# An antibody Fv against a DUF2175 protein from Sulfolobales

Picture a glycine in a loop, tucked between two nearby cysteines, with no side chain to shield its backbone. It belongs to our target, a DUF2175 domain-containing protein from Sulfolobales. Every structure and outcome we discuss is a computer prediction, with no laboratory measurement behind it.

The target: MSRPQTKWNCGLCGKPIYWDELFTFMSNKAVVHYTCFKEKASSTSKVDKDVMKVILDSLEDELNKIVVYKQRLSKVNDEEIKKVLDQTEKDAEKNAALFTRLVEKMSNVLG

The starting Fv: VH: QVQLQESGPGLVAPSQSLSITCTVSGFSLDFYAINWVRQPPGKGLEWLGMIHVDSSTQYNSALKSRLSISKDNSKSQVFLKMNSLHTDDTARYYCARFDYNTMGYWGQGTTLTVSS VL: DIVLTQSPASLSASVGETVTITCRASGNIYDALAWYQQKQGKSPQLLVYYADNLADGVPSRFSGSGSGTQYSLKINSLQPEDFGSYYCQHAYSDEPTFGGGTKLEIK

Predicted complex (target, then binder):
Amino acid sequence: MSRPQTKWNCGLCGKPIYWDELFTFMSNKAVVHYTCFKEKASSTSKVDKDVMKVILDSLEDELNKIVVYKQRLSKVNDEEIKKVLDQTEKDAEKNAALFTRLVEKMSNVLG
Amino acid sequence: QVQLQESGPGLVAPSQSLSITCTVSGFSLDFYAINWVRQPPGKGLEWLGMIHVDSSTQYNSALKSRLSISKDNSKSQVFLKMNSLHTDDTARYYCARFDYNTMGYWGQGTTLTVSS
Amino acid sequence: DIVLTQSPASLSASVGETVTITCRASGNIYDALAWYQQKQGKSPQLLVYYADNLADGVPSRFSGSGSGTQYSLKINSLQPEDFGSYYCQHAYSDEPTFGGGTKLEIK
């Protein structure tokens, strides 16, 4: 079985993005592997390495939460529980976007 | 300042091999993939291939059997090799930096003429 | 795979006119479309990426638009330096491909 591929190629490395990978959406509409984003952000950081690590770790946490909440949503039929999980998943998406923008501001990842 | 510069042999006989070097400056091949594109005289642009940051390669499927792309990050150089040249391979050859699935910076190109 | 059909193949226009060049994709490319300008004897230069983002240093009279399978490059108030060839390019699939080009000539 081939790995399930998304419709996107990574804007940083040019390789396909697969659903089993973490990825984020940059402000210029590019979709990028989290690993590619992290590497470039770290190497082009405008702030101390430890500060950038805090931001990147927080982004990674939100990206992992999206995966986890989507898995939990698939296991539940109760509408009230689904509503809360769906909102929590959407909040994680919003948080991931905020941290992605913060990394863009505090590094030269946009180039 | 981001710059790319191609250098190649200029004139090559049919059935021989092409070797073109792209030398880059103002950025690191550790973080940027490089595309190769060619343009026959009076015609449009044709993508040839790309070398990714991790040195893996991707080629135009119609030309894959004849192409090889490699790099040396320490020398800031990317290499295009093409075997079994035909007169139809006459073109201007460009290297270009990959930027968000586009080609943001281009070299000036080097002309290859394949003639007996 | 994805084929780009660029139209028109050639276009004559006067300085000061507004022109639109189109690029149609054979399938959805999700805004992964770029536009390049190539003046005669020069290398291509990126004008627009991801359908509507102007590259650094590109005059605001250039604009990109579109989504799905239909994309356009608009040039307002043509200047003498805008004459040349224009190419679209997608990067949605494994192989980036270019449209056939549009030659913009002075009338």

Numbering runs sequentially along each chain, and our glycine is G11. Antibody residues carry VH or VL, while unlabelled residues are the target's. Each variant is built on the best design so far, which we call the baseline.

## 1. VH F31M and Y32E

We begin in CDR-H1, where VH F31 rests against S43 and VH Y32 hydrogen-bonds to K40. The variant outperforms the start in silico and becomes the baseline.

Neither new residue holds a steady contact. VH Y100 shifts its packing from M26 and L110 toward A30, and VL D31 settles against K29, but these contacts do not explain the gain.

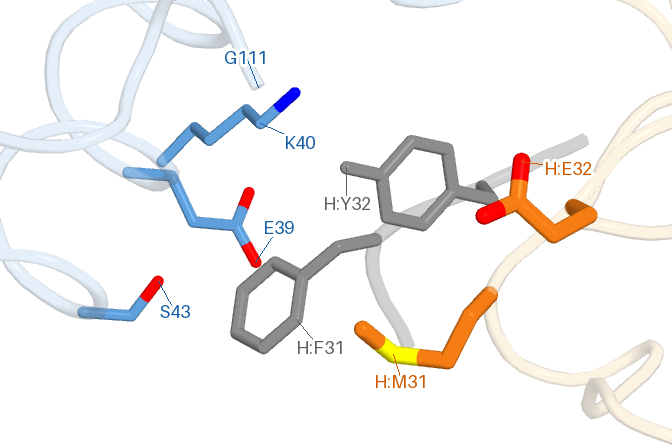
VH F31M and Y32E near K40 and S43, with old side chains gray, new ones orange and target residues blue. Each close-up shows one of several predicted models, with close polar atoms joined by dashes; only those that persist from model to model count as bonds in the text.

## 2. VH F98I and Y100K, VL Y49H

In CDR-H3, VH F98 covers G11 through G14, while VH Y100 lies against G11 and A30 and hydrogen-bonds to the L110 backbone. Framework residue VL Y49 touches N28. With these swaps, the modelled interaction gets much weaker.

No reliable pose emerges. A charged lysine on a largely nonpolar patch is a plausible cause, though the other swaps may contribute.

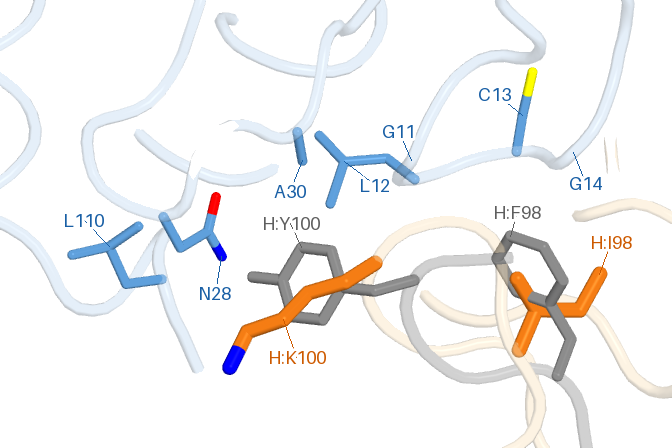
VH Y100K and F98I beside G11 through G14, A30 and L110.

## 3. VH H52V, F98Y and Y100F

The same CDR-H3 rings change, along with VH H52 in CDR-H2, which contacts G14 and K15 and hydrogen-bonds to the C13 backbone. This variant is inferior by the score, so the baseline stands.

VH Y98 bonds to the C10 backbone, VH F100 spreads onto L12, M26 and L110, and VH E32 pairs with K40. However, VH V52 reaches only K15, and VH N101 loses its bonds to N9 and C10. Those losses may outweigh the gains.

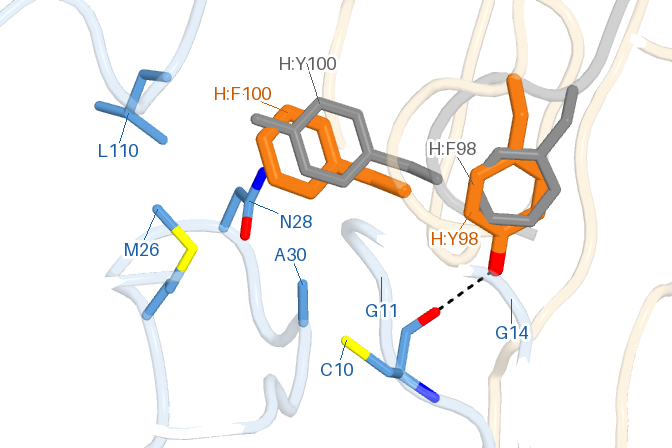
VH Y100F and F98Y among C10, G11, G14, M26, A30 and L110.

## 4. VH F98Y, D99F and Y100F

Again we swap the rings over G11, now together with VH D99, which has no steady target contact. The combination is expected to enhance affinity, and we carry all three forward.

VH Y98 hydrogen-bonds to the backbone of C10, G11 and G14. VH F100 nestles against G11, L12, M26, N28, A30 and L110, while VH F99 just grazes L110. The ring swaps match variant 3, so the difference lies in keeping VH H52, adding VH F99, or both.

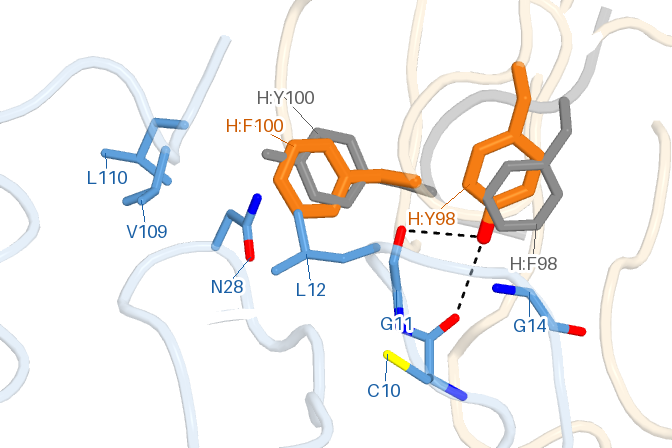
VH Y100F and F98Y with C10, G11, L12, G14, N28 and L110.

## 5. VH Y98D, VL Y92R

VH Y98 lies along the cysteine loop, and VL Y92 in CDR-L3 leans on K7. Replacing them is predicted to be very harmful.

The Fv has no dependable placement. Aspartate may be repelled by the loop's backbone carbonyls, and arginine by K7; we cannot separate the two.

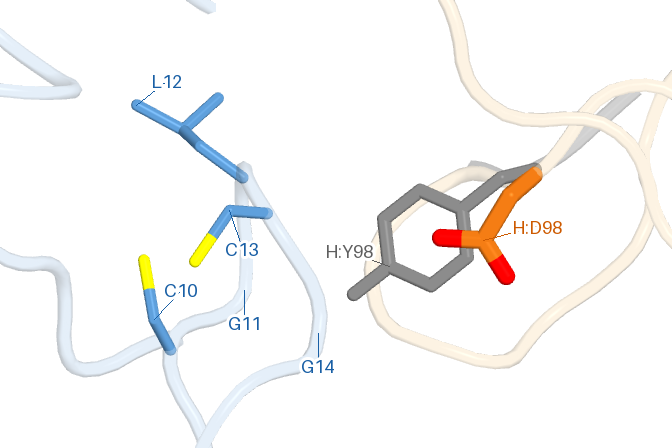
VH Y98D, laid onto the baseline's pose, beside C10 through G14.

## 6. VH D54S, VL S93G

VH D54 forms a salt bridge with K15, and the backbone of VL S93 bonds to N9. The variant underperforms in silico.

VL G93 keeps that bond and adds a backbone bond to K7. VH S54 offers K15 only a neutral hydrogen bond, and VH S56 lets go of it. Poorer pairing with this lysine is the likely cost.

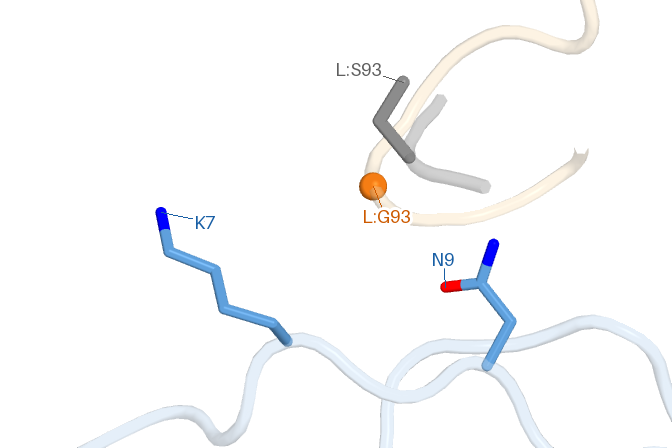
VL S93G next to K7 and N9.

## 7. VH Y98A, VL D31E

Here we remove the ring that bonds to the cysteine loop and lengthen the CDR-L1 acid paired with K29. Together the swaps are predicted to be harmless, with about the same result, and the baseline stays.

VH A98 makes no steady contact, but VL E31 keeps the salt bridge and VH N101 regains a bond to the C10 backbone. Apparently the tyrosine is dispensable here, so losing its ring alone probably does not explain variant 5.

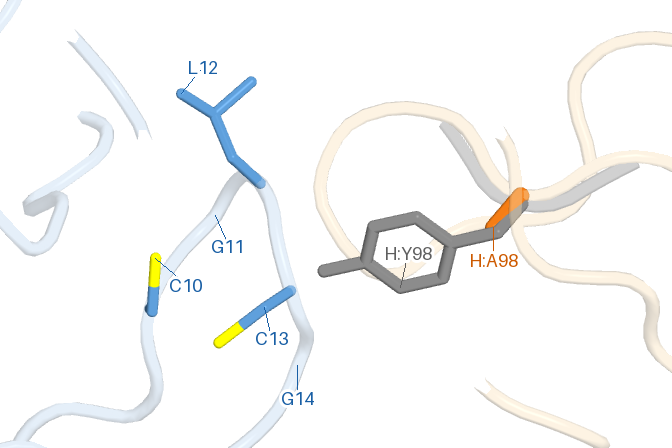
VH Y98A facing C10 through G14.

## 8. VH F100Q, VL S93N

VH F100 fills the patch around G11, L12, M26, A30 and L110, and VL S93 bonds to N9 through its backbone. These swaps are expected to reduce affinity sharply.

The model cannot place the Fv with confidence. Polar, flexible glutamine probably suits that greasy surface poorly, although the VL swap may share the blame.

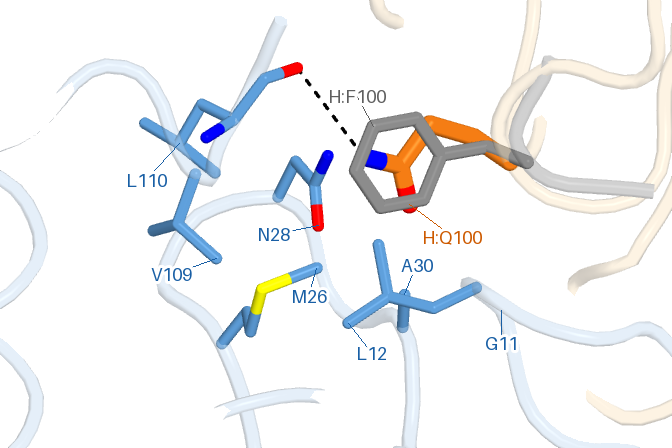
VH F100Q amid G11, L12, M26, A30 and L110.

## 9. VH F100L, VL Y50F

Now leucine replaces the ring on that patch, and VL Y50, which lies against K29 and A30 from CDR-L2, loses its hydroxyl. The variant is far inferior by the score.

The pose is again uncertain. Hydrophobicity alone may be insufficient at VH 100, where a flat ring could be needed, but the lost hydroxyl clouds that inference.

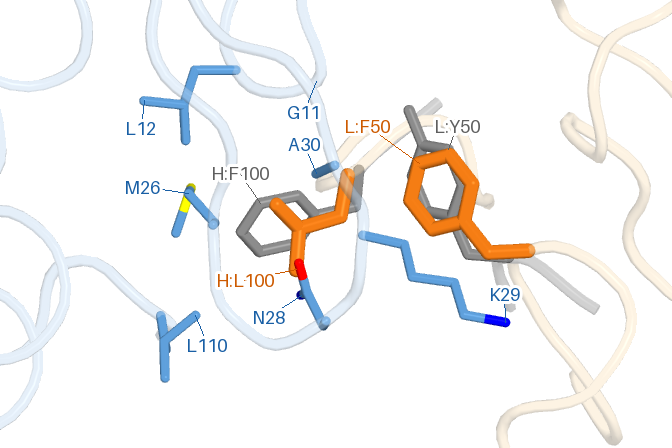
VH F100L and VL Y50F near G11, M26, K29, A30 and L110.

## 10. VH Y98D and N101R, VL Y50S

VH Y98 bonds to the cysteine loop, VH N101 skims it, and VL Y50 covers K29 and A30. The modelled interaction gets far weaker.

We get no trustworthy pose. Aspartate at VH 98 recurs from variant 5, though arginine's bulk or the missing VL ring could also be responsible.

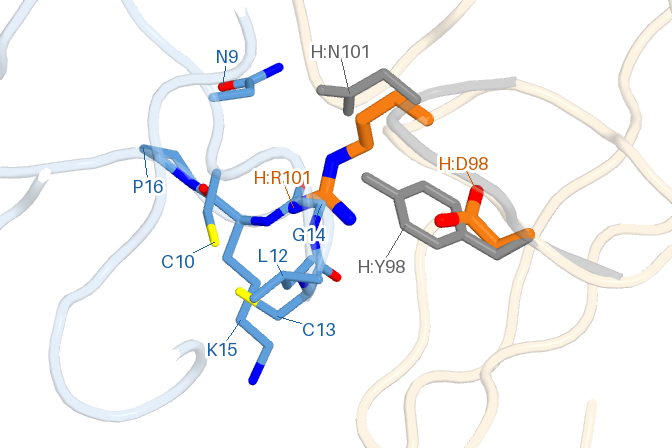
VH Y98D and N101R, laid onto the baseline's pose, near N9, C10, C13 and G14.

## 11. VH D54W, VL D31A and S93T

VH D54 pairs with K15, VL D31 pairs with K29, and VL S93 bonds to N9. This variant underperforms badly in silico.

Its placement is unresolved. Both lysines lose an acidic partner at once, which plausibly accounts for much of the drop.

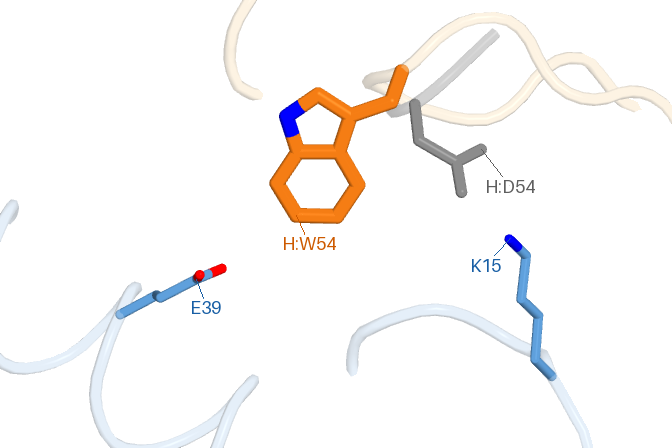
VH D54W near K15 and E39.

## 12. VH H52V, VL Y49P

VH H52 contacts C13, G14 and K15, while VL Y49 rests on N28. The pair of swaps is predicted to be strongly harmful.

VH V52 only brushes C13 and K15. VL P49 makes no steady contact, and VL N53 loses hold of N28 too. Valine seems too short, and proline may distort the framework leading into CDR-L2.

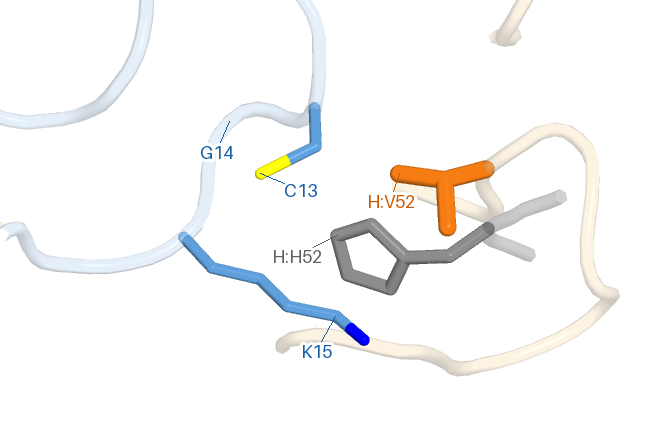
VH H52V beside C13, G14 and K15.

## 13. VH M31K and H52F

VH M31 hardly reaches S43, and VH H52 still bonds to the C13 backbone. This variant is superior by the score and becomes the baseline.

VH K31 has no steady partner. VH F52 gives up the hydrogen bond but stays against G14 and K15. Recalling valine, we can infer that a ring matters more here than that bond, though neither swap earns the credit alone.

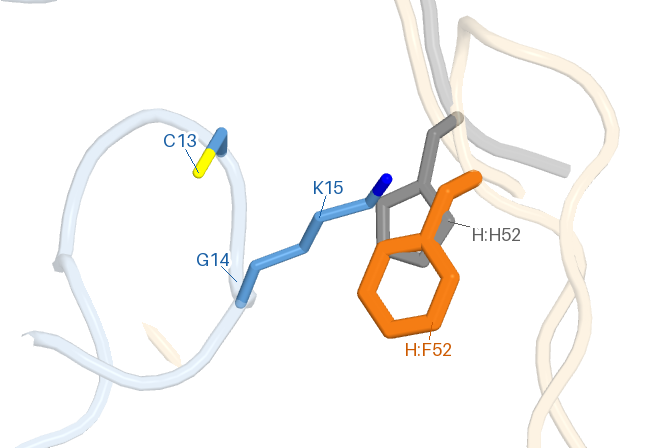
VH H52F alongside C13, G14 and K15.

## 14. VH D54E, VL N53D and A91L

VH D54 pairs with K15, VL N53 touches N28 and bonds to its backbone, and the VL A91 backbone bonds to N9. The swaps are expected to reduce affinity greatly.

VH E54 preserves the salt bridge. VL D53 still touches N28 but loses the bond, perhaps because a carboxylate cannot donate one. VL L91 scarcely meets N9, possibly because its bulk displaces the loop.

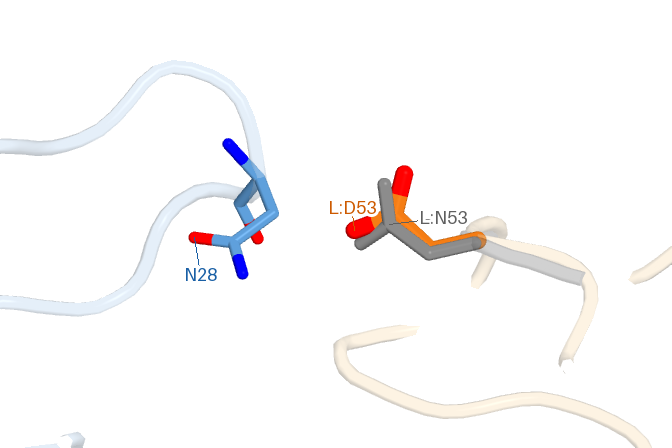
VL N53D next to N28.

## 15. VL D31Q and N53K

VL D31 holds its salt bridge to K29, and VL N53 bonds to the N28 backbone. The modelled interaction gets much weaker, and the baseline stays.

VL Q31 and VL K53 still touch K29 and N28 respectively, but both bonds are gone. VL K53 also brings positive charge close to K29, so repulsion probably compounds the loss.

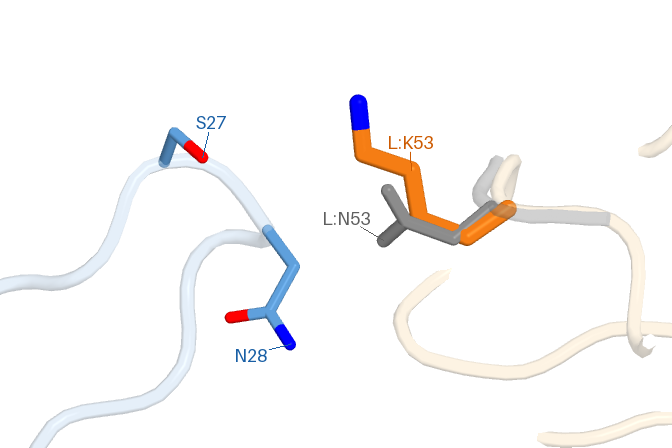
VL N53K near S27 and N28.

## What this target wants

The best design is variant 13, which far outperforms the start in silico and has a confidently modelled interface. It carries VH F31K, Y32E, H52F, F98Y, D99F and Y100F, with VL unchanged.

The final Fv: VH: QVQLQESGPGLVAPSQSLSITCTVSGFSLDKEAINWVRQPPGKGLEWLGMIFVDSSTQYNSALKSRLSISKDNSKSQVFLKMNSLHTDDTARYYCARYFFNTMGYWGQGTTLTVSS VL: DIVLTQSPASLSASVGETVTITCRASGNIYDALAWYQQKQGKSPQLLVYYADNLADGVPSRFSGSGSGTQYSLKINSLQPEDFGSYYCQHAYSDEPTFGGGTKLEIK

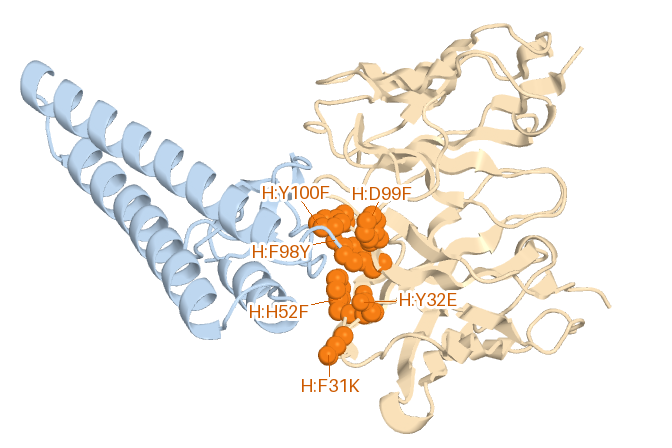
The whole final complex, with the target pale blue, the binder pale orange and side chains that differ from the start as orange spheres.

Our swaps always come in groups, so each lesson is an inference. The predictions favor an aromatic ring at VH 100, over G11, L12, M26, A30 and L110, and another at VH 52, against G14 and K15. At VH 98, tyrosine bonds to the loop backbone, though alanine appears tolerable.

Around that core, they favor acids facing the lysines: VH D54 for K15, and VL D31 and D52 for K29. They also favor keeping VL N53 for the N28 backbone, a small residue at VL 91, and the VL tyrosines at 49, 50 and 92. CDR-H1 appears to need no steady contact.

They argue against nonaromatic residues at VH 100, valine at VH 52, aspartate at VH 98 and proline at VL 49, and against leaving K15 or K29 short of an acid or placing positive charge beside K29.